# Mutating a nanobody against a phage connector protein

The target is a phage gp6-like head-tail connector protein from Bacillales: MNSDIITDELLEEFKDRMKISHSAEDESLKKLLFESYEELQDMCGEFSLETSVTGKGLVMERSRYVYNDATEFFEANFKTALMRLGFKNYLATRGISDGGEEV

The starting binder is a 120-residue nanobody: QVQLQESGGGLVQAGGSLRLSCAASGSISSDNFMGWYRQAPGKQRELVAAILSDGNSSYANSVKGRFTISRDNAANTVYLQMNSLKPEDTAVYYCNVVDVINGRFEQSYWGQGTQVTVSS

Structure prediction before any mutation:
Amino acid sequence: MNSDIITDELLEEFKDRMKISHSAEDESLKKLLFESYEELQDMCGEFSLETSVTGKGLVMERSRYVYNDATEFFEANFKTALMRLGFKNYLATRGISDGGEEV
Amino acid sequence: QVQLQESGGGLVQAGGSLRLSCAASGSISSDNFMGWYRQAPGKQRELVAAILSDGNSSYANSVKGRFTISRDNAANTVYLQMNSLKPEDTAVYYCNVVDVINGRFEQSYWGQGTQVTVSS
């Protein structure tokens, strides 16, 4: 069902963001987070939840939209962030880390 | 559907400067990124610098501090200012545009290339 990629730490961070204080939905929330991660990698290229702050944030935002039955609005509302994540991941596959700074 | 025309290449002595330009014509979304690649003889094509439509840019380590990428969104034109040129910068430089729709990379377009030769 879920992979080992969705850690308990990530789940608890998401629950805090959602203001969920119980464990009744923990398995379904992990599945939601995993599905969001897979979808974002399909859209924006592969990234690590452990190292991509932007990618992790978008996984949680997509999951929030899906949880609230608002999935159809996610891509339009996060268009710029998705574009930037895809750009960063594209650069990484070409051996360029995002420095952002010019000399 | 989209055509890219590079210009500004040529022969320059080491330590010199060149400015490359690439104009995109045709139907392209306002969300895109543009980049410069280069290919030296016998080597694989490598990304040199890229710039997103919002101005966010990145550079290969080998050119940081010497090259500057910039863009004019109204003209759909990307520039590469190349300073402190070295013989190892000698290559054909290619312009690339990647069209982005709703955060998803859609299509990639390439120019025909412009030669840069740096003599020692």

The site on the target is mostly helical. Its nonpolar and aromatic residues include M43, L82, M83, F87 and Y90, accompanied by acidic E39, D42 and E75 and basic K79, R84 and R94.

Nothing here is measured: every structure and every effect on binding is a model's prediction. Numbering runs sequentially along each chain, without an antibody scheme. Mutations are always in the binder, and each variant is compared with the working design, the best so far.

## D31W + Y59Q

D31W + Y59Q leaves computed binding about the same. In CDR1, W31 trades a salt bridge to target K79 for nonpolar contact with L82 and keeps M83, perhaps an even exchange. CDR2 position 59 only grazes target I96 either way. The starting design stays.

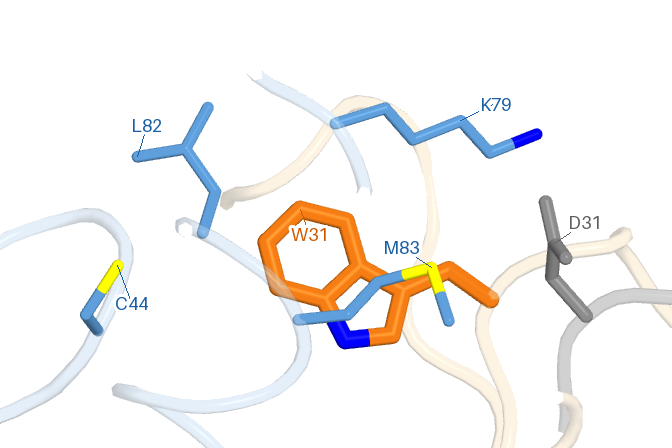
D31W near target K79, L82 and M83, with the old side chain gray, the new one orange and target residues blue. Throughout, dashed lines are the polar contacts of just the one model drawn; the text counts only contacts that most of the models share.

## S58L + N102D

S58L + N102D keeps predicted affinity roughly unchanged. The binder sits differently, with CDR2 position 58 leaving target L91 and a hydrogen bond to D98 to rest against R84 and F87. In CDR3, D102 has no lasting contact. Neither mutation is kept.

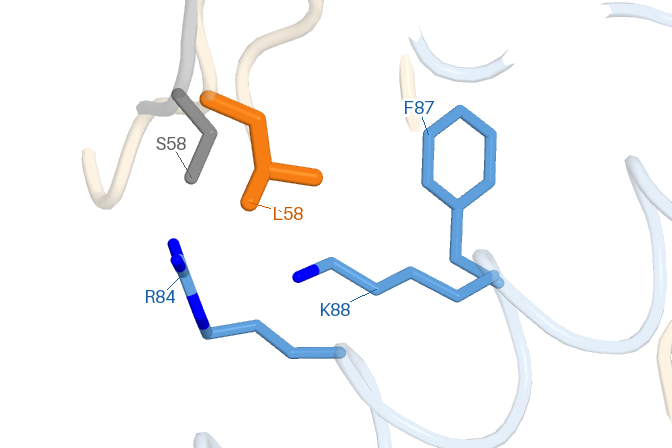
S58L near target R84, F87 and K88, with the old binder overlaid on the new pose.

## D31E + F105R

The D31E + F105R variant gains predicted affinity. In CDR3, R105 gives up phenylalanine's contact with target Y90 but hydrogen-bonds to the backbone of M43 and C44, a plausible source of the gain. E31 keeps target M83, though the K79 salt bridge is absent here. Both mutations enter the working design.

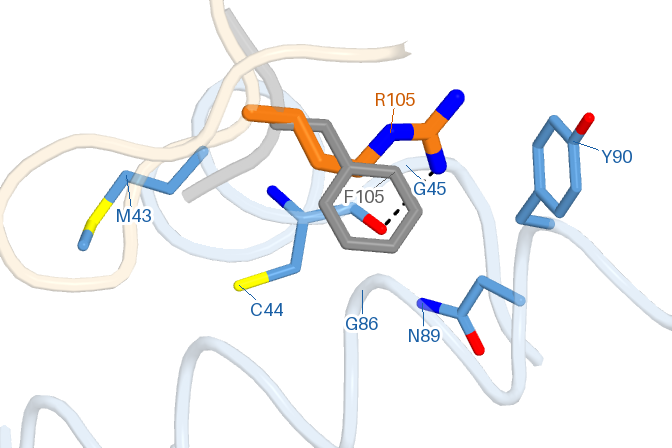
F105R near target M43, C44, G86 and Y90, with the old binder overlaid on the new pose.

## G103F + Q107G

With G103F + Q107G in CDR3, modelled binding goes up. Glycine only skimmed the target, whereas F103 lies against M43, E75, K79, L82 and M83. Burying that ring probably drives the gain, since position 107 has no stable contact. The pose shifts, and binder R105 leaves target M43 and C44 for Y90. Both mutations are kept.

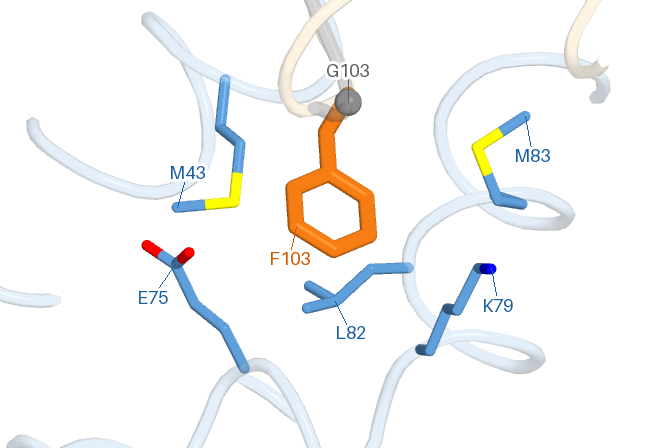
G103F among target M43, E75, K79, L82 and M83, with the old binder overlaid on the new pose.

## F103S + R104S

When F103S + R104S goes into the binder, predicted affinity falls sharply. No reliable pose emerges. The likely reason is that small serines replace both the ring at 103 and CDR3's salt bridges from R104 to target E39 and D42.

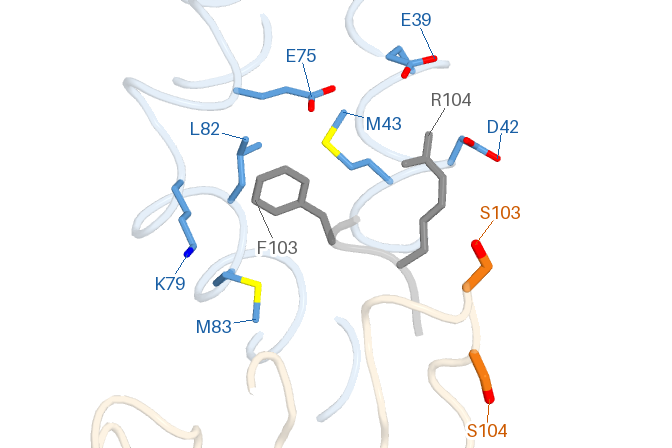
F103S + R104S overlaid on the earlier design's pose, near target E39, D42, M43 and M83.

## E31K + F33W + S53T + R105D

For E31K + F33W + S53T + R105D, predicted association is weaker than the working design's. E31 had regained the salt bridge to target K79, and lysine swaps it for a like charge. D105 loses target Y90, and binder R104 loses target D42. In CDR1, W33 adds contact with target M83, apparently too little to compensate, while CDR2's T53 holds nothing.

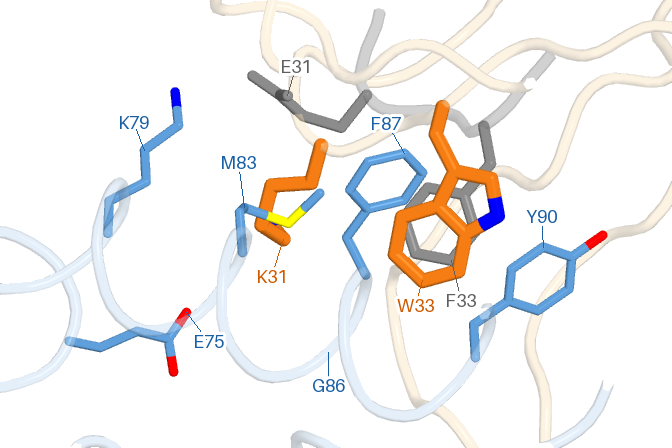
F33W and E31K near target K79, M83, F87 and Y90.

## L52V + R105T

Computed binding is weaker with L52V + R105T. In CDR2, leucine spanned target M83, R84 and F87, but valine reaches only F87. T105 hardly meets target Y90. Both replacements seem too short.

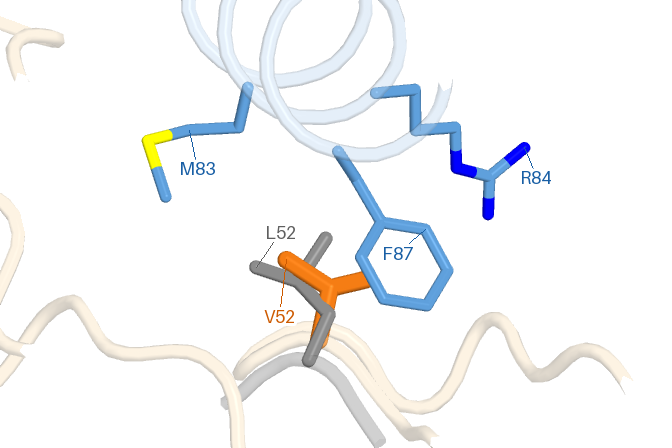
L52V beside target M83, R84 and F87.

## D54E + F103Y

D54E + F103Y lowers predicted affinity greatly, conservative as both mutations look. In CDR2, the longer E54 loses the salt bridge to target R84. Y103 keeps target K79 and M83 but loses M43, E75 and L82, perhaps because its hydroxyl fits poorly.

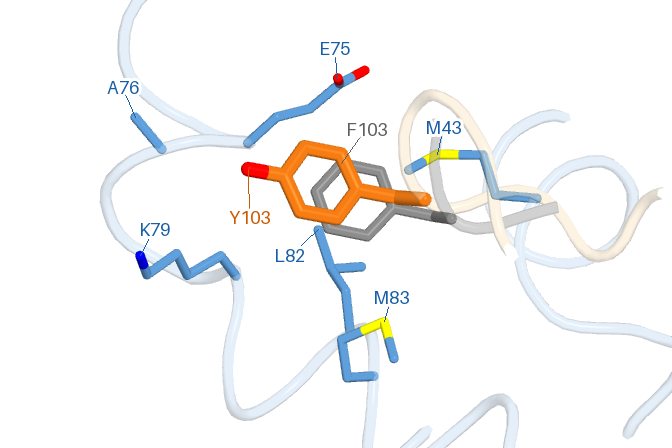
F103Y near target M43, E75, K79, L82 and M83.

## F33M + I51L + S57G + Y59F

The F33M + I51L + S57G + Y59F variant loses much of its predicted affinity. M33 keeps target F87 and Y90 but drops G86, and the mutated CDR2 positions remain peripheral. The pose shifts and binder F103 loses target M43 and M83, which may matter more than any local change.

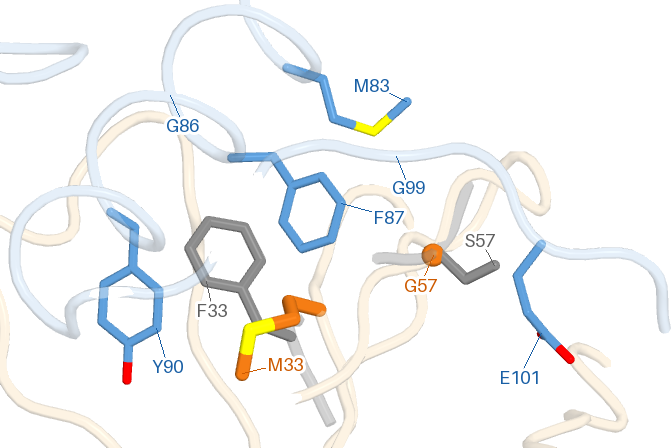
F33M and S57G near target G86, F87, Y90 and E101.

## F33I + N56S + S58G + I101V

With F33I + N56S + S58G + I101V, computed binding goes up. In CDR2, N56 only brushed target R84 and F87, while S56 hydrogen-bonds to the first and leans on the second. I33 drops target G86 but keeps F87 and Y90, and binder A50 now reaches Y90 too. G58 and CDR3's V101 make little or no contact. No mutation can take sole credit, and all four are kept.

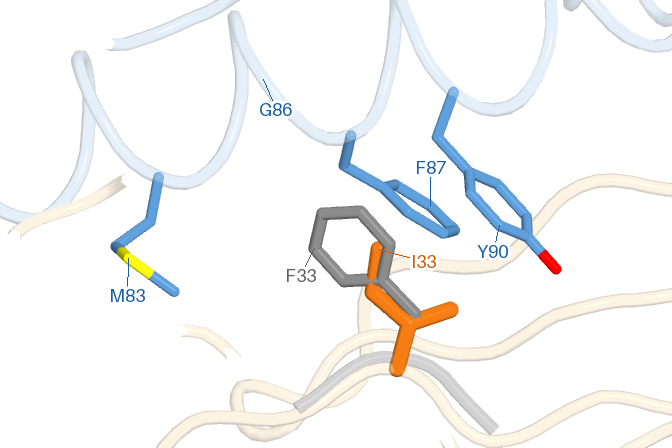
F33I beside target M83, G86, F87 and Y90.

## I33L + S53P

Adding I33L + S53P makes predicted affinity fall. L33 still meets target F87 and Y90, and P53 has no lasting contact, so the mutated residues' contacts explain little. Elsewhere, binder A50 loses target Y90, and R105 loses the working design's hydrogen bond to target N89. Rigid proline may disturb CDR2.

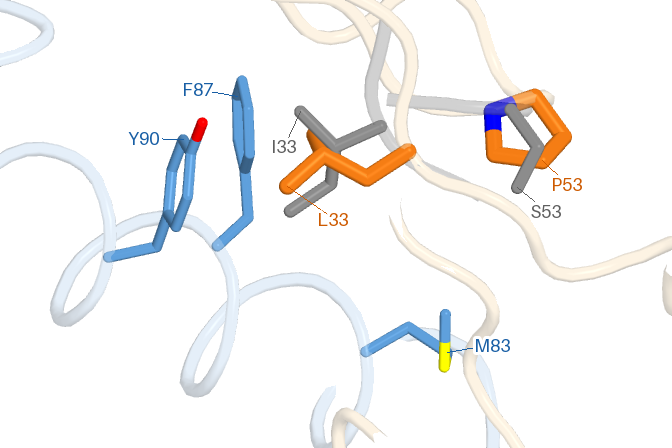
I33L + S53P near target M83, F87 and Y90.

## F103L + R105W

For F103L + R105W, modelled association is strongly disfavored. L103 keeps most of the ring's partners but loses target K79. W105 lies against target G86, F87 and Y90 without arginine's hydrogen bonds to N89 and the G86 backbone. Binder S56 also loses its bond to target R84. Added nonpolar contact seems a poor substitute for these bonds.

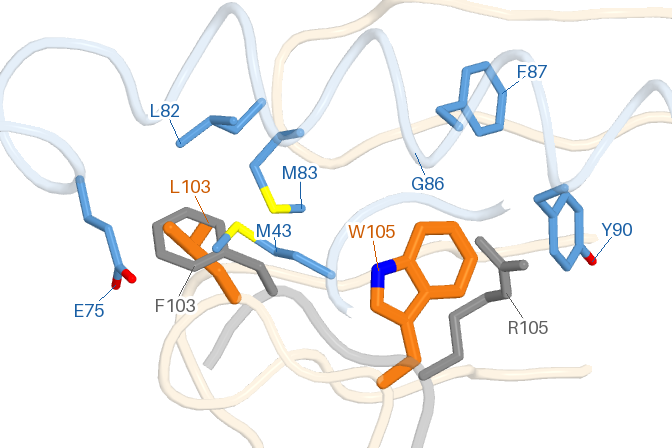
F103L + R105W near target M43, L82, M83, F87 and Y90.

## L52W + S53L

Computed binding weakens with L52W + S53L. W52 keeps target M83 and F87 but loses R84, and L53 finds no partner. Binder E31 and A50 also lose contacts, suggesting that the bulkier CDR2 unsettles its neighbors.

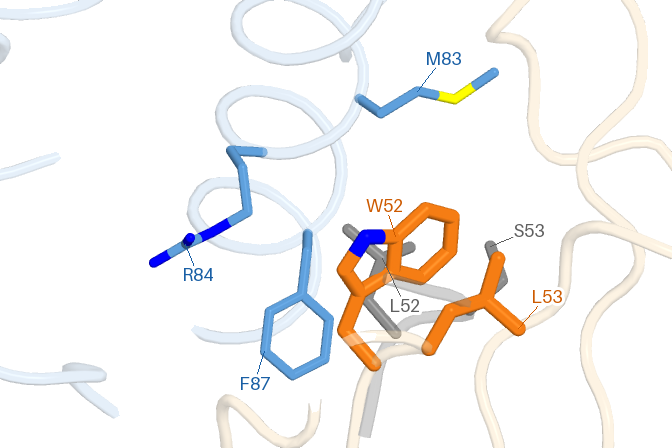
L52W + S53L near target M83, R84 and F87.

## E31I + S57A + V100I + R105L

E31I + S57A + V100I + R105L lowers predicted affinity. I31 cannot form a salt bridge with target K79, and L105 keeps Y90 without arginine's hydrogen bonds. In CDR3, I100 loses valine's contact with target M83, while A57 stays marginal. Nonpolar replacements appear to gain nothing here.

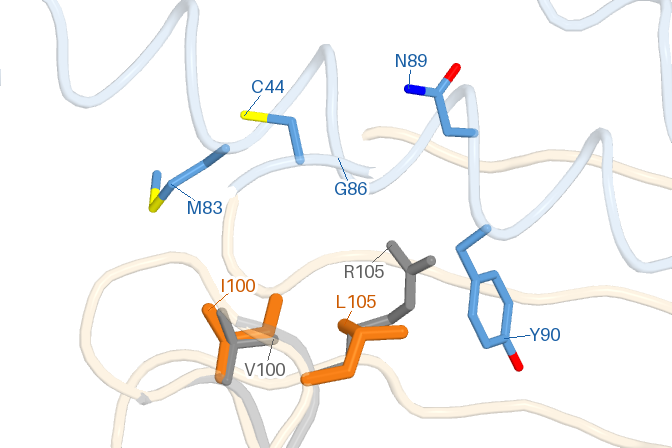
R105L and V100I near target M83, G86, N89 and Y90.

## I33T + L52I + D54N + Y59F

The I33T + L52I + D54N + Y59F variant suffers a large predicted loss of affinity. Like valine, I52 reaches only target F87. Neutral N54 trades the R84 salt bridge for contact with M83, and binder S56 loses R84 too. T33 and F59 keep their partners, so releasing target R84 is a likely cause.

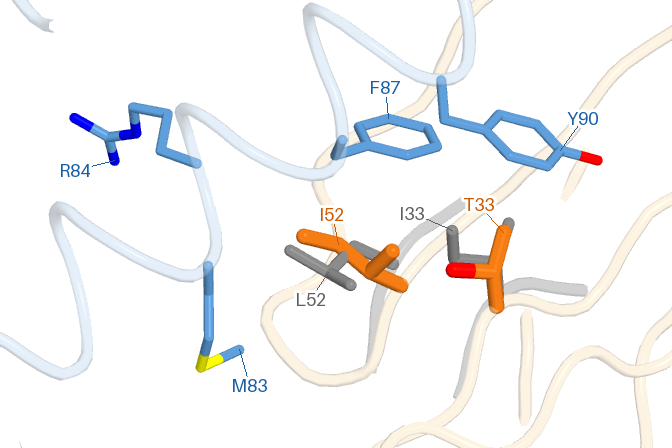
L52I and I33T near target M83, R84, F87 and Y90.

## A50K + N102L

With A50K + N102L, modelled binding drops steeply. No dependable pose is found. In CDR2, A50 sat against target F87 and Y90, where a long, charged lysine probably cannot fit. N102 only grazed target M43, making its replacement the less likely cause.

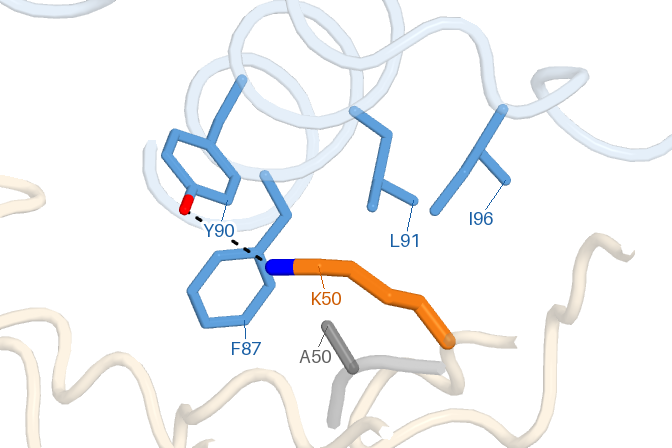
A50K near target F87, Y90, L91 and I96.

## E31W + L52E + Y59H + R104N

When E31W + L52E + Y59H + R104N goes in, predicted affinity falls a long way. The pose shifts, and E52 forms a salt bridge with target R84 but abandons M83 and F87. W31 loses target K79, N104 loses E39, D42 and M43, and H59 stays peripheral. The new charge pair apparently cannot offset those losses.

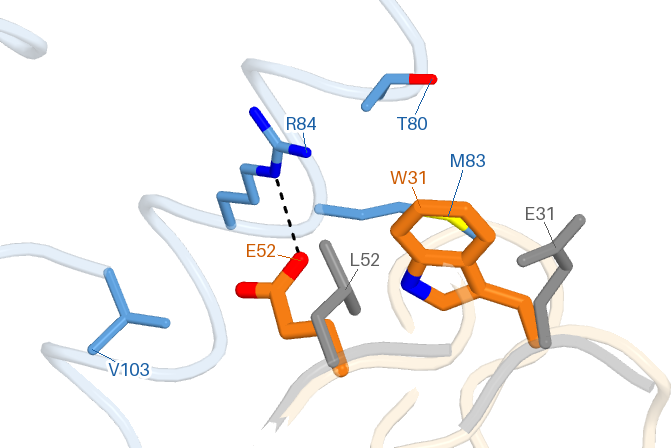
L52E and E31W near target T80, M83 and R84, with the old binder overlaid on the new pose.

## What this target wants

The best design carries D31E + F33I + N56S + S58G + I101V + G103F + Q107G + F105R: QVQLQESGGGLVQAGGSLRLSCAASGSISSENIMGWYRQAPGKQRELVAAILSDGSSGYANSVKGRFTISRDNAANTVYLQMNSLKPEDTAVYYCNVVDVVNFRREGSYWGQGTQVTVSS

It is predicted to bind far better than the start, with a confidently modelled interface.

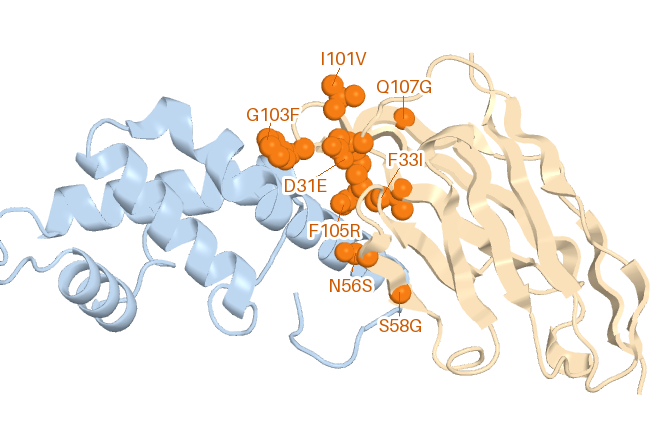
The final complex, with the target pale blue, the binder pale orange and side chains that differ from the start as orange spheres.

Mutations always came in groups, so single-position preferences are inferences. The predictions favor closely fitted nonpolar side chains: binder F103 against target M43, L82 and M83, L52 across M83 and F87, V100 on M83, and I33 with a small A50 against F87 and Y90.

Around these, they favor complementary polar groups. Binder E31 pairs with target K79, D54 and S56 hold R84, and R104 bridges to E39 and D42. Binder R105 hydrogen-bonds to target N89 and the G86 backbone, despite the like charge of R94 nearby. From the framework, Y37 hydrogen-bonds to target Y90 and R94, and L47 rests on R94 and I96.

The predictions disfavor a long, charged residue at binder position 50 and the loss of either arginine at 104 and 105. They also caution against near matches: variants with valine or isoleucine at 52, glutamate or asparagine at 54, or tyrosine or leucine at 103 all fare worse.